Side-chain replacements in a nanobody against a Mimivirus thioredoxin-like protein

The starting design was a 117-residue nanobody that sat against a mostly helical patch of thioredoxin-like protein R548 from Mimivirus, using all three CDR loops and part of its framework. Every structure and every effect on binding described here came from computational prediction, and none was measured.

Target sequence: MSKDSVETNTIINTIDNTNDNTTNITKKNSVEEIITLNDFSTALGDESKGLVIIDFFTTWCGPCKRIAPDYIRMAEKYPTVSFYKINAENENLANIVAACEIVSLPTFCFFKAGKYIGRFVNADPVGLEKSIVESSQ

Starting nanobody sequence: EVQLVESGGGLVQPGGSLTLSCAASGFTFSSYVMAWYRQAPGKKRELVAFIDSSGFAFTMDSVKGRFTISRDNAKNSVYLQMNSLRAEDTAVYYCAADRPNSDELSWGQGTLVTVSS

Predicted complex (target, then binder):
């Protein structure tokens, strides 16, 4: 297995649970962009959240652009799911992108209680939505 | 002014332990995400671990189970406990601060850790 394979154990194993006492979060049924390490820790550090999804994209990726409206619509449809995106070329997040072993775009990584649970690859809205429903249970 | 000063580096045998410290001054430490990076000879600087203001910690897989990041907001300090050190952990270790409203990191000068028999 090359280092290009999905290897997210570090993300899963290092997520701290100390944020349980600070759950004053206003959830919007929208896609939020993670830009900084602080944004990333806020997205994954609130273990009271249900399913968390991160869309890894770039601004030049045609398939990413095509699925983006569907991703936004899914965020509105599934208000208990937290929807995020990361620009895979963001230099401050380069090590996170590498640790998630993002090798194709778009890639949607799924987390629960701060732990990585799987991913969906490709700009396939039907497949993505099915994965969201199955992972929400 | 913002300053980050690392200490605790040195020469250690394989399997040994070190604790790195980073003393911060010139800013409101408790609101910042703090991180440790390292740069081995001939390699790119890489993230080792970070810890946010709420205590959420993230550690890269290469050091998982061996390194632990922590912070003491009362002392404006972040720490890296390094256990079971290996030769590949030899690097200059840098403390970094991720400002709340900027996408640029502030850096310390670094402290050298050498793991050699």

Residues are numbered sequentially along each chain, without an antibody numbering scheme. In the nanobody's CDR2, F50 lay against target L37, F40 and S41, and D52 hydrogen-bonded to target S41. From the same loop, F56 covered target S41 and G45, and F58 met target F40. V33 in CDR1 rested on target N38. In CDR3, D98 hydrogen-bonded to the backbone of target L37, and D103 made a backbone hydrogen bond to target N92. Framework residues L47 and M60 both touched target N95, with L47 adding a backbone hydrogen bond. Each step was made on the best design so far, called the working design, and judged against it.

The first step, D98N in CDR3, was predicted to weaken binding. The aspartate had accepted a hydrogen bond from the backbone of target L37, whereas the asparagine variant could not be placed reliably on the target. Asparagine has nearly the same shape but no charge, which suggests that the charge mattered. D98 stayed.

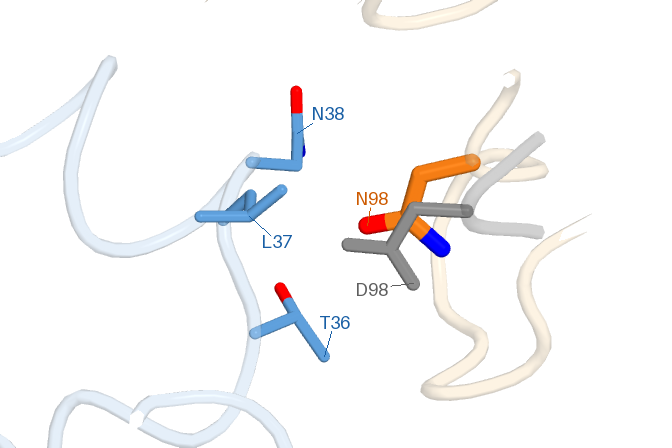
D98N is shown near target T36, L37 and N38, with the old side chain in gray, the new one in orange and target residues in blue. These views use one predicted model apiece and draw its polar contacts as dashes; a bond that most other predictions lack is treated as absent in the text.

V33Y in CDR1 was predicted to be deleterious and was set aside. Valine had fitted against target N38, and with tyrosine no dependable arrangement of the complex emerged. The large ring may have needed more room than this position offered.

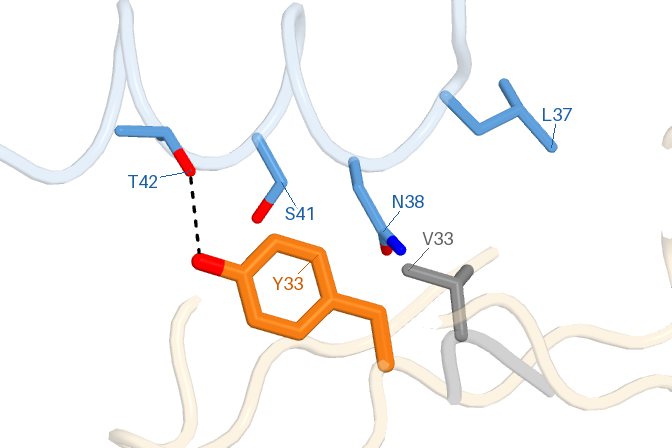
V33Y is shown with target L37, N38, S41 and T42.

With D52N in CDR2, the nanobody was predicted to bind more weakly. The aspartate had both touched and hydrogen-bonded to target S41, while the variant's placement was uncertain. A carboxylate generally accepts a hydrogen bond from a hydroxyl more strongly than an amide does, which may explain the preference. D52 was retained.

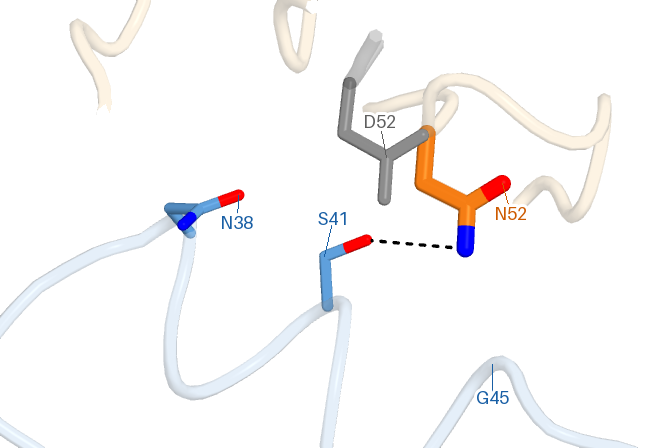
D52N is shown with target N38, S41 and G45.

The CDR2 pair F50L/F56M was predicted to weaken binding and was not kept. The two rings had covered the target helix from L37 to G45, and the variant had no trustworthy fit. Aliphatic side chains may have covered that surface less well, although the effect could not be assigned to either replacement.

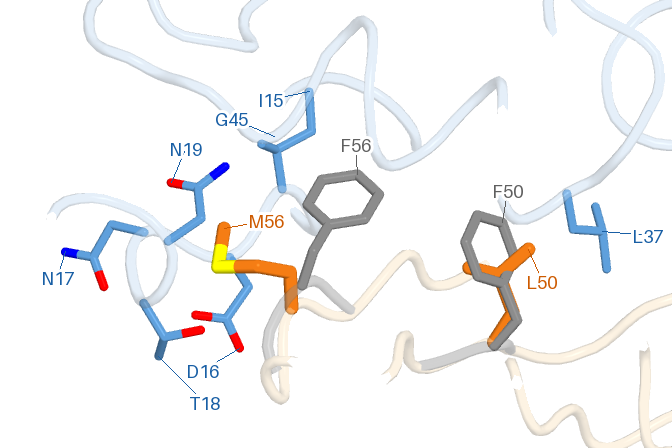
F50L/F56M is shown with the variant laid onto the earlier design's pose, alongside target I15 to N19, L37 and G45.

D103I in CDR3 was predicted to be deleterious, so the starting sequence remained the working design. D103 had made a backbone hydrogen bond to target N92, and the isoleucine variant's position was unresolved. A backbone bond does not directly require a particular side chain, so the contacts did not explain the result.

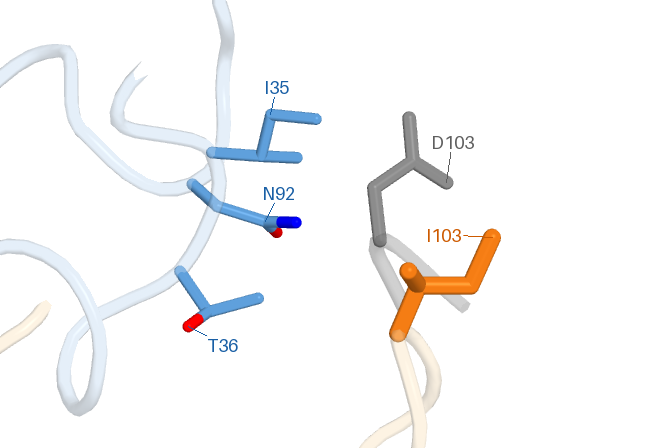
D103I is shown with target I35, T36 and N92.

F56W/D103P, in CDR2 and CDR3, was predicted to strengthen binding. Tryptophan kept the contacts with target S41 and G45 and also reached L44, while proline preserved the backbone hydrogen bond to target N92. The larger ring plausibly buried more of the helix, and proline may have steadied CDR3, but their contributions were not separated. Both replacements entered the working design.

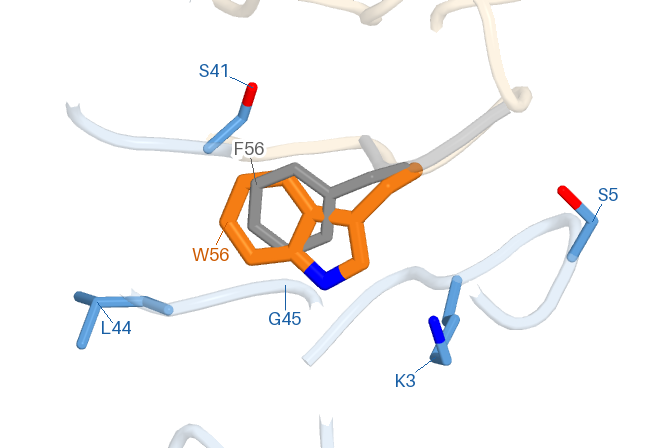
F56W is shown with the old binder laid onto the new pose, near target K3, S5, S41, L44 and G45.

The V33S variant was predicted to bind more weakly and was dropped. Valine had still been resting on target N38, but the serine variant could not be positioned with confidence. Since tyrosine had also fared poorly, excess bulk was unlikely to be the whole story at this position. Serine may have lacked the branched shape needed to fill the space.

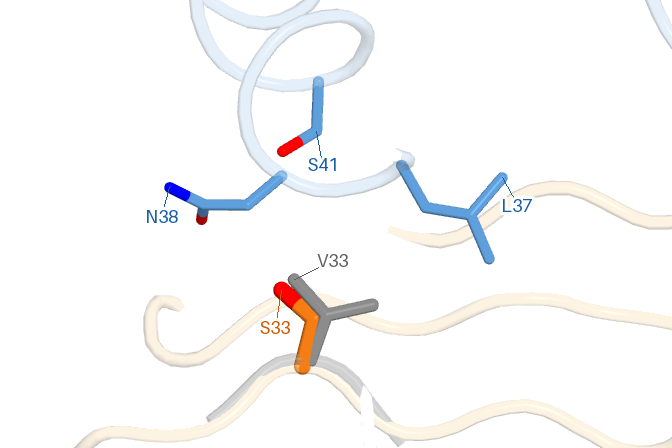
V33S is shown with the variant laid onto the earlier design's pose, near target L37, N38 and S41.

S54N/S102N, in CDR2 and CDR3, was predicted to be neutral. Nanobody position 54 had no consistent contact before or after, and position 102 lost only a glancing touch on target T36. The nanobody shifted on the target, but mild polar replacements at the edge of the interface apparently mattered little. Neither was carried forward.

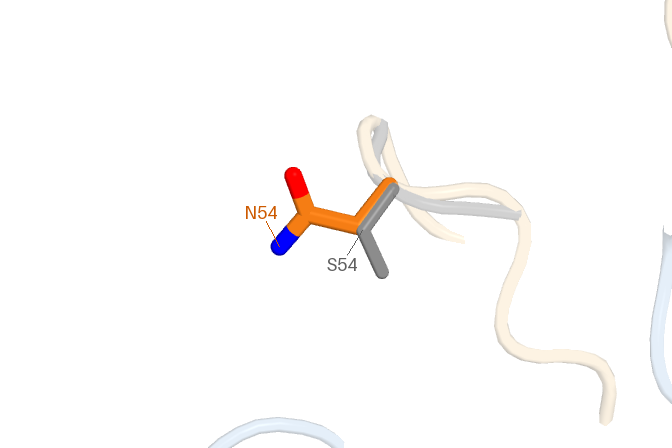
S54N is shown with the old binder laid onto the new pose and no target residue close enough to draw.

V33H/G55Q, in CDR1 and CDR2, was predicted to weaken binding greatly and was discarded. V33 had contacted target N38, G55 had no lasting target contact, and the variant yielded no reliable complex. Histidine may have crowded the site, as suspected for tyrosine. Losing glycine could also have strained CDR2, because glycine allows backbone angles that other residues disfavor.

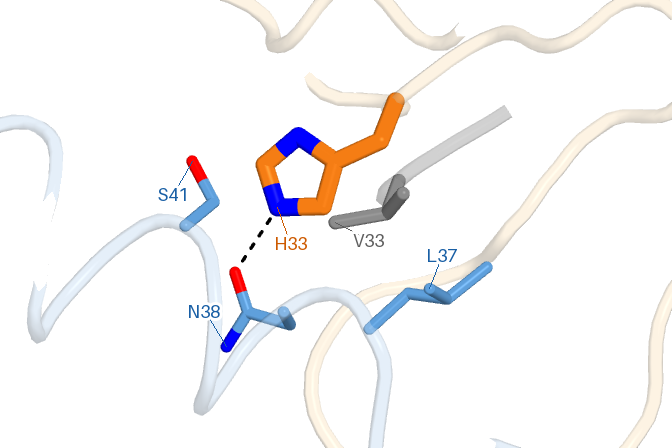
V33H is shown with target L37, N38 and S41.

F50V/G55K in CDR2 was predicted to be strongly deleterious and was not adopted. F50 had spanned target L37, F40 and S41, and the variant found no well-defined position. Valine was probably too short to take over from the ring. However, this step also removed the nanobody's G55, so the cause remained ambiguous.

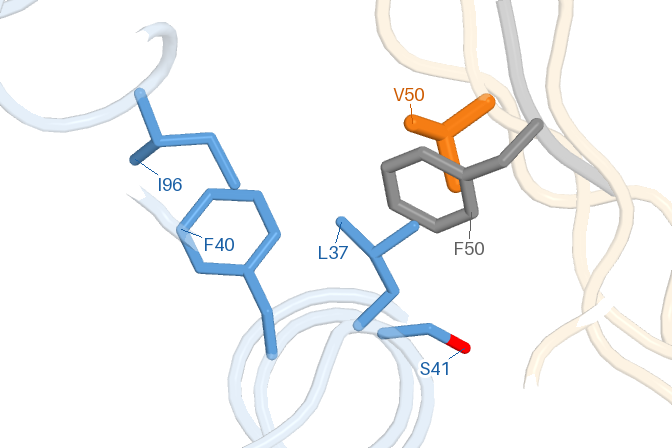
F50V is shown with target L37, F40, S41 and I96.

With D98M/E104Y in CDR3, the nanobody was predicted to bind more weakly. In the working design, D98 touched target L37 and hydrogen-bonded to the backbone of both L37 and N38. Methionine kept only the packing, and nanobody position 104 had no regular contact with either side chain. Elsewhere, nanobody M60 gained contact with target A99, while P103 lost its backbone bond to target N92. The lost hydrogen bonds were a plausible cause, though E104Y may have contributed. Neither replacement was kept.

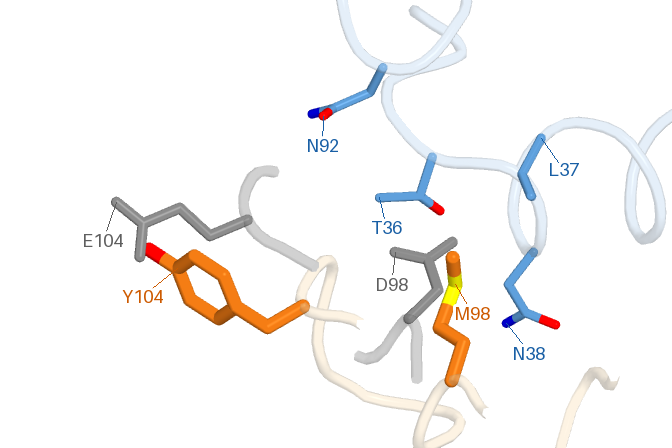
D98M/E104Y is shown with target T36, L37, N38 and N92.

E104T alone was predicted to weaken binding, and E104 stayed. The glutamate had made no persistent target contact, while threonine just grazed target N92 in a shifted pose. These contacts gave no clear explanation, although an indirect effect on the shape of CDR3 was possible.

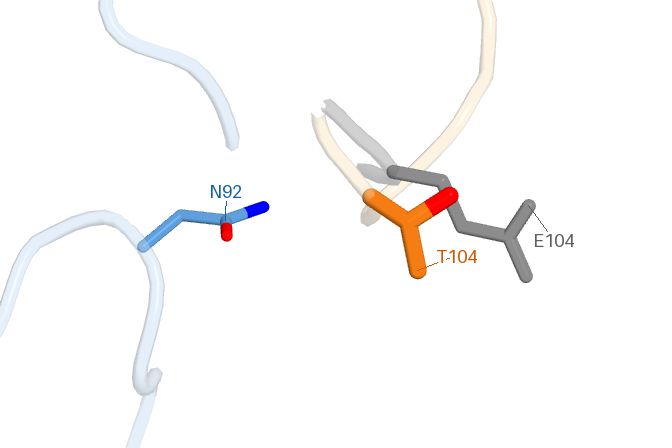
E104T is shown with the old binder laid onto the new pose, near target N92.

V33T in CDR1 was predicted to be beneficial. Threonine kept valine's packing against target N38 and added a hydrogen bond to it. The pose shifted, and nanobody L47 came into contact with target L37. Threonine has valine's branched shape with a hydroxyl in place of one methyl group, a good match for an asparagine amide. Serine had offered the hydroxyl without the branch, so shape and hydrogen bonding appeared to work together. T33 joined the working design.

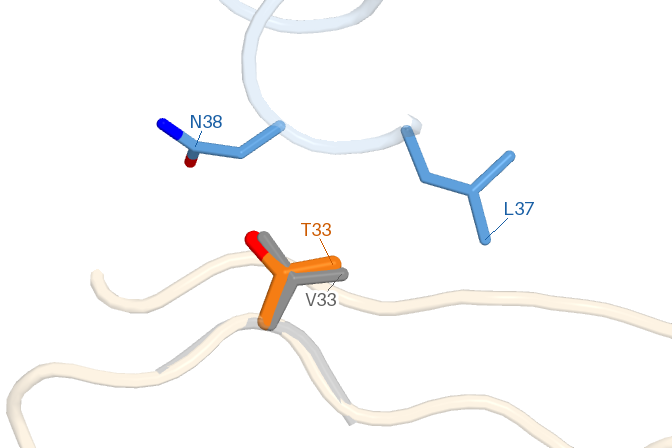
V33T is shown with the old binder laid onto the new pose, near target L37 and N38.

F58Y in CDR2 was predicted to leave binding about unchanged. In the working design, F58 now lay against target V6. Tyrosine met target F40 instead as the pose moved, and nanobody F50 gained contact with target I96. The rearrangement brought no evident advantage, suggesting that either ring was tolerated. F58 was retained.

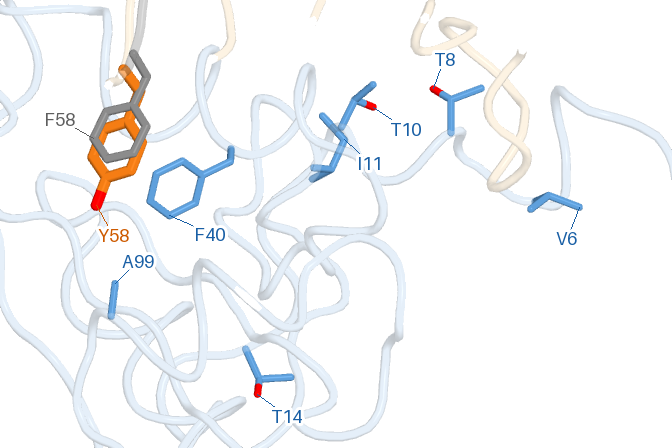
F58Y is shown among target residues including V6, F40 and A99.

With D98E in CDR3, the nanobody was predicted to bind more tightly. Glutamate kept the contact with target L37 and the hydrogen bonds to the L37 and N38 backbone, and it also lay against target T36. The pose shifted, bringing nanobody P103 against T36 as well, while nanobody T33 and L47 lost their packing on target N38 and L37, respectively. Those two target residues begin a helix, where exposed backbone NH groups suit a negative charge. The longer side chain probably preserved that pairing while fitting more closely. E98 was carried forward.

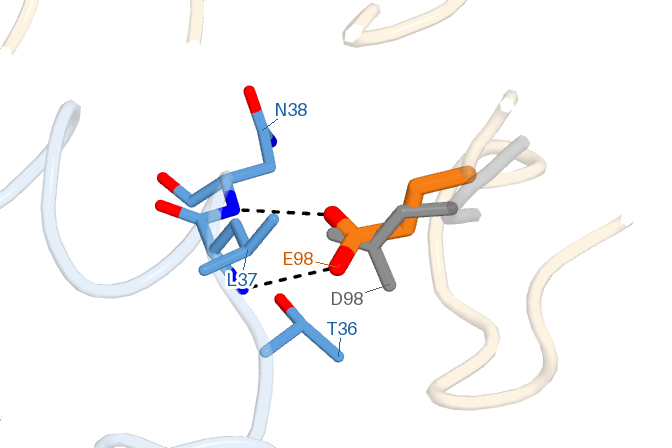
D98E is shown with target T36, L37 and N38.

E98I/S102Q in CDR3 was predicted to be strongly deleterious and was set aside. Isoleucine still touched target L37 but lost the backbone hydrogen bonds and the contact with target T36, which nanobody position 102 merely brushed before and after. Nanobody P103 also lost its packing on T36, although L47 regained target L37. The replacements were not isolated, but loss of the carboxylate would fit the earlier results with asparagine and methionine.

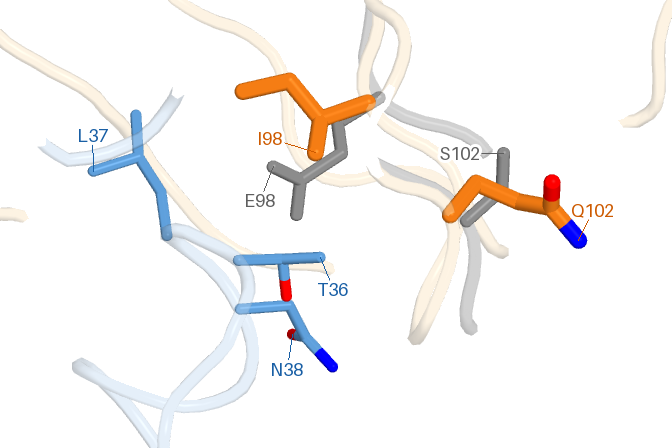
E98I/S102Q is shown with target T36, L37 and N38.

The CDR2 variant F50E/W56N was predicted to bind far more weakly and was not kept. F50 had covered target L37, F40 and S41, and W56 had covered target S41, L44 and G45. No credible pose emerged without them. A charged side chain and a small polar one were probably poor partners for this largely nonpolar surface.

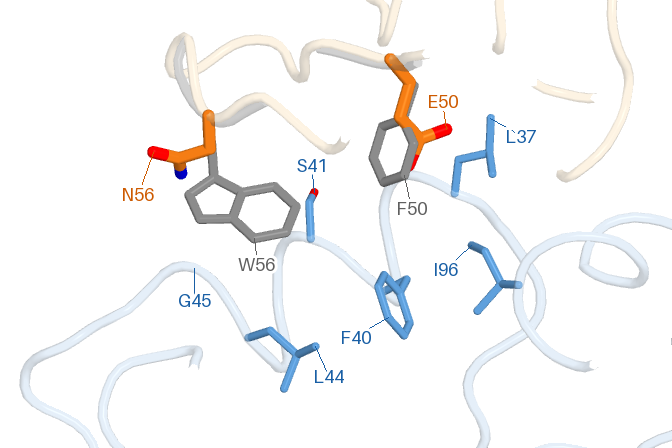
F50E/W56N is shown with the variant laid onto the earlier design's pose, near target L37, F40, S41, L44, G45 and I96.

The best design in the series carried V33T/F56W/D98E/D103P. It was predicted to bind far more tightly than the starting design, and its interface was modelled with confidence.

Final nanobody sequence: EVQLVESGGGLVQPGGSLTLSCAASGFTFSSYTMAWYRQAPGKKRELVAFIDSSGWAFTMDSVKGRFTISRDNAKNSVYLQMNSLRAEDTAVYYCAAERPNSPELSWGQGTLVTVSS

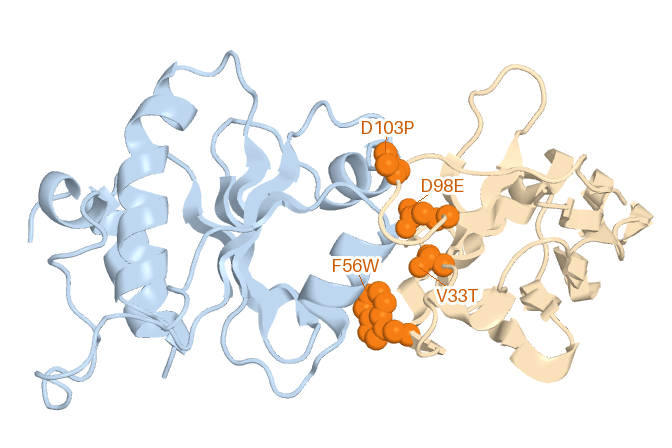
The whole final complex is shown with the target in pale blue, the nanobody in pale orange and the side chains that differ from the start as orange spheres.

The predictions favored a binder that covered the target helix from L37 to G45 with aromatic rings and met its polar groups with well-fitted partners. On the nanobody, that meant phenylalanine at 50, either phenylalanine or tyrosine at 58, and tryptophan at 56, whose benefit was seen only together with proline at 103. Position 98 called for an acid, preferably glutamate, facing the backbone of target L37 and N38. Aspartate at 52 suited target S41, and a small branched residue at 33, preferably threonine, suited target N38. Framework L47 and M60 contacted the target around N95 but were never varied.

The predictions disfavored removing the charge at nanobody positions 52 or 98, placing a ring or a serine at 33, and introducing isoleucine at 103 or threonine at 104. Every variant that lost the nanobody's F50 or G55 was also predicted to bind more weakly, although each carried a second replacement that could have shared the cost.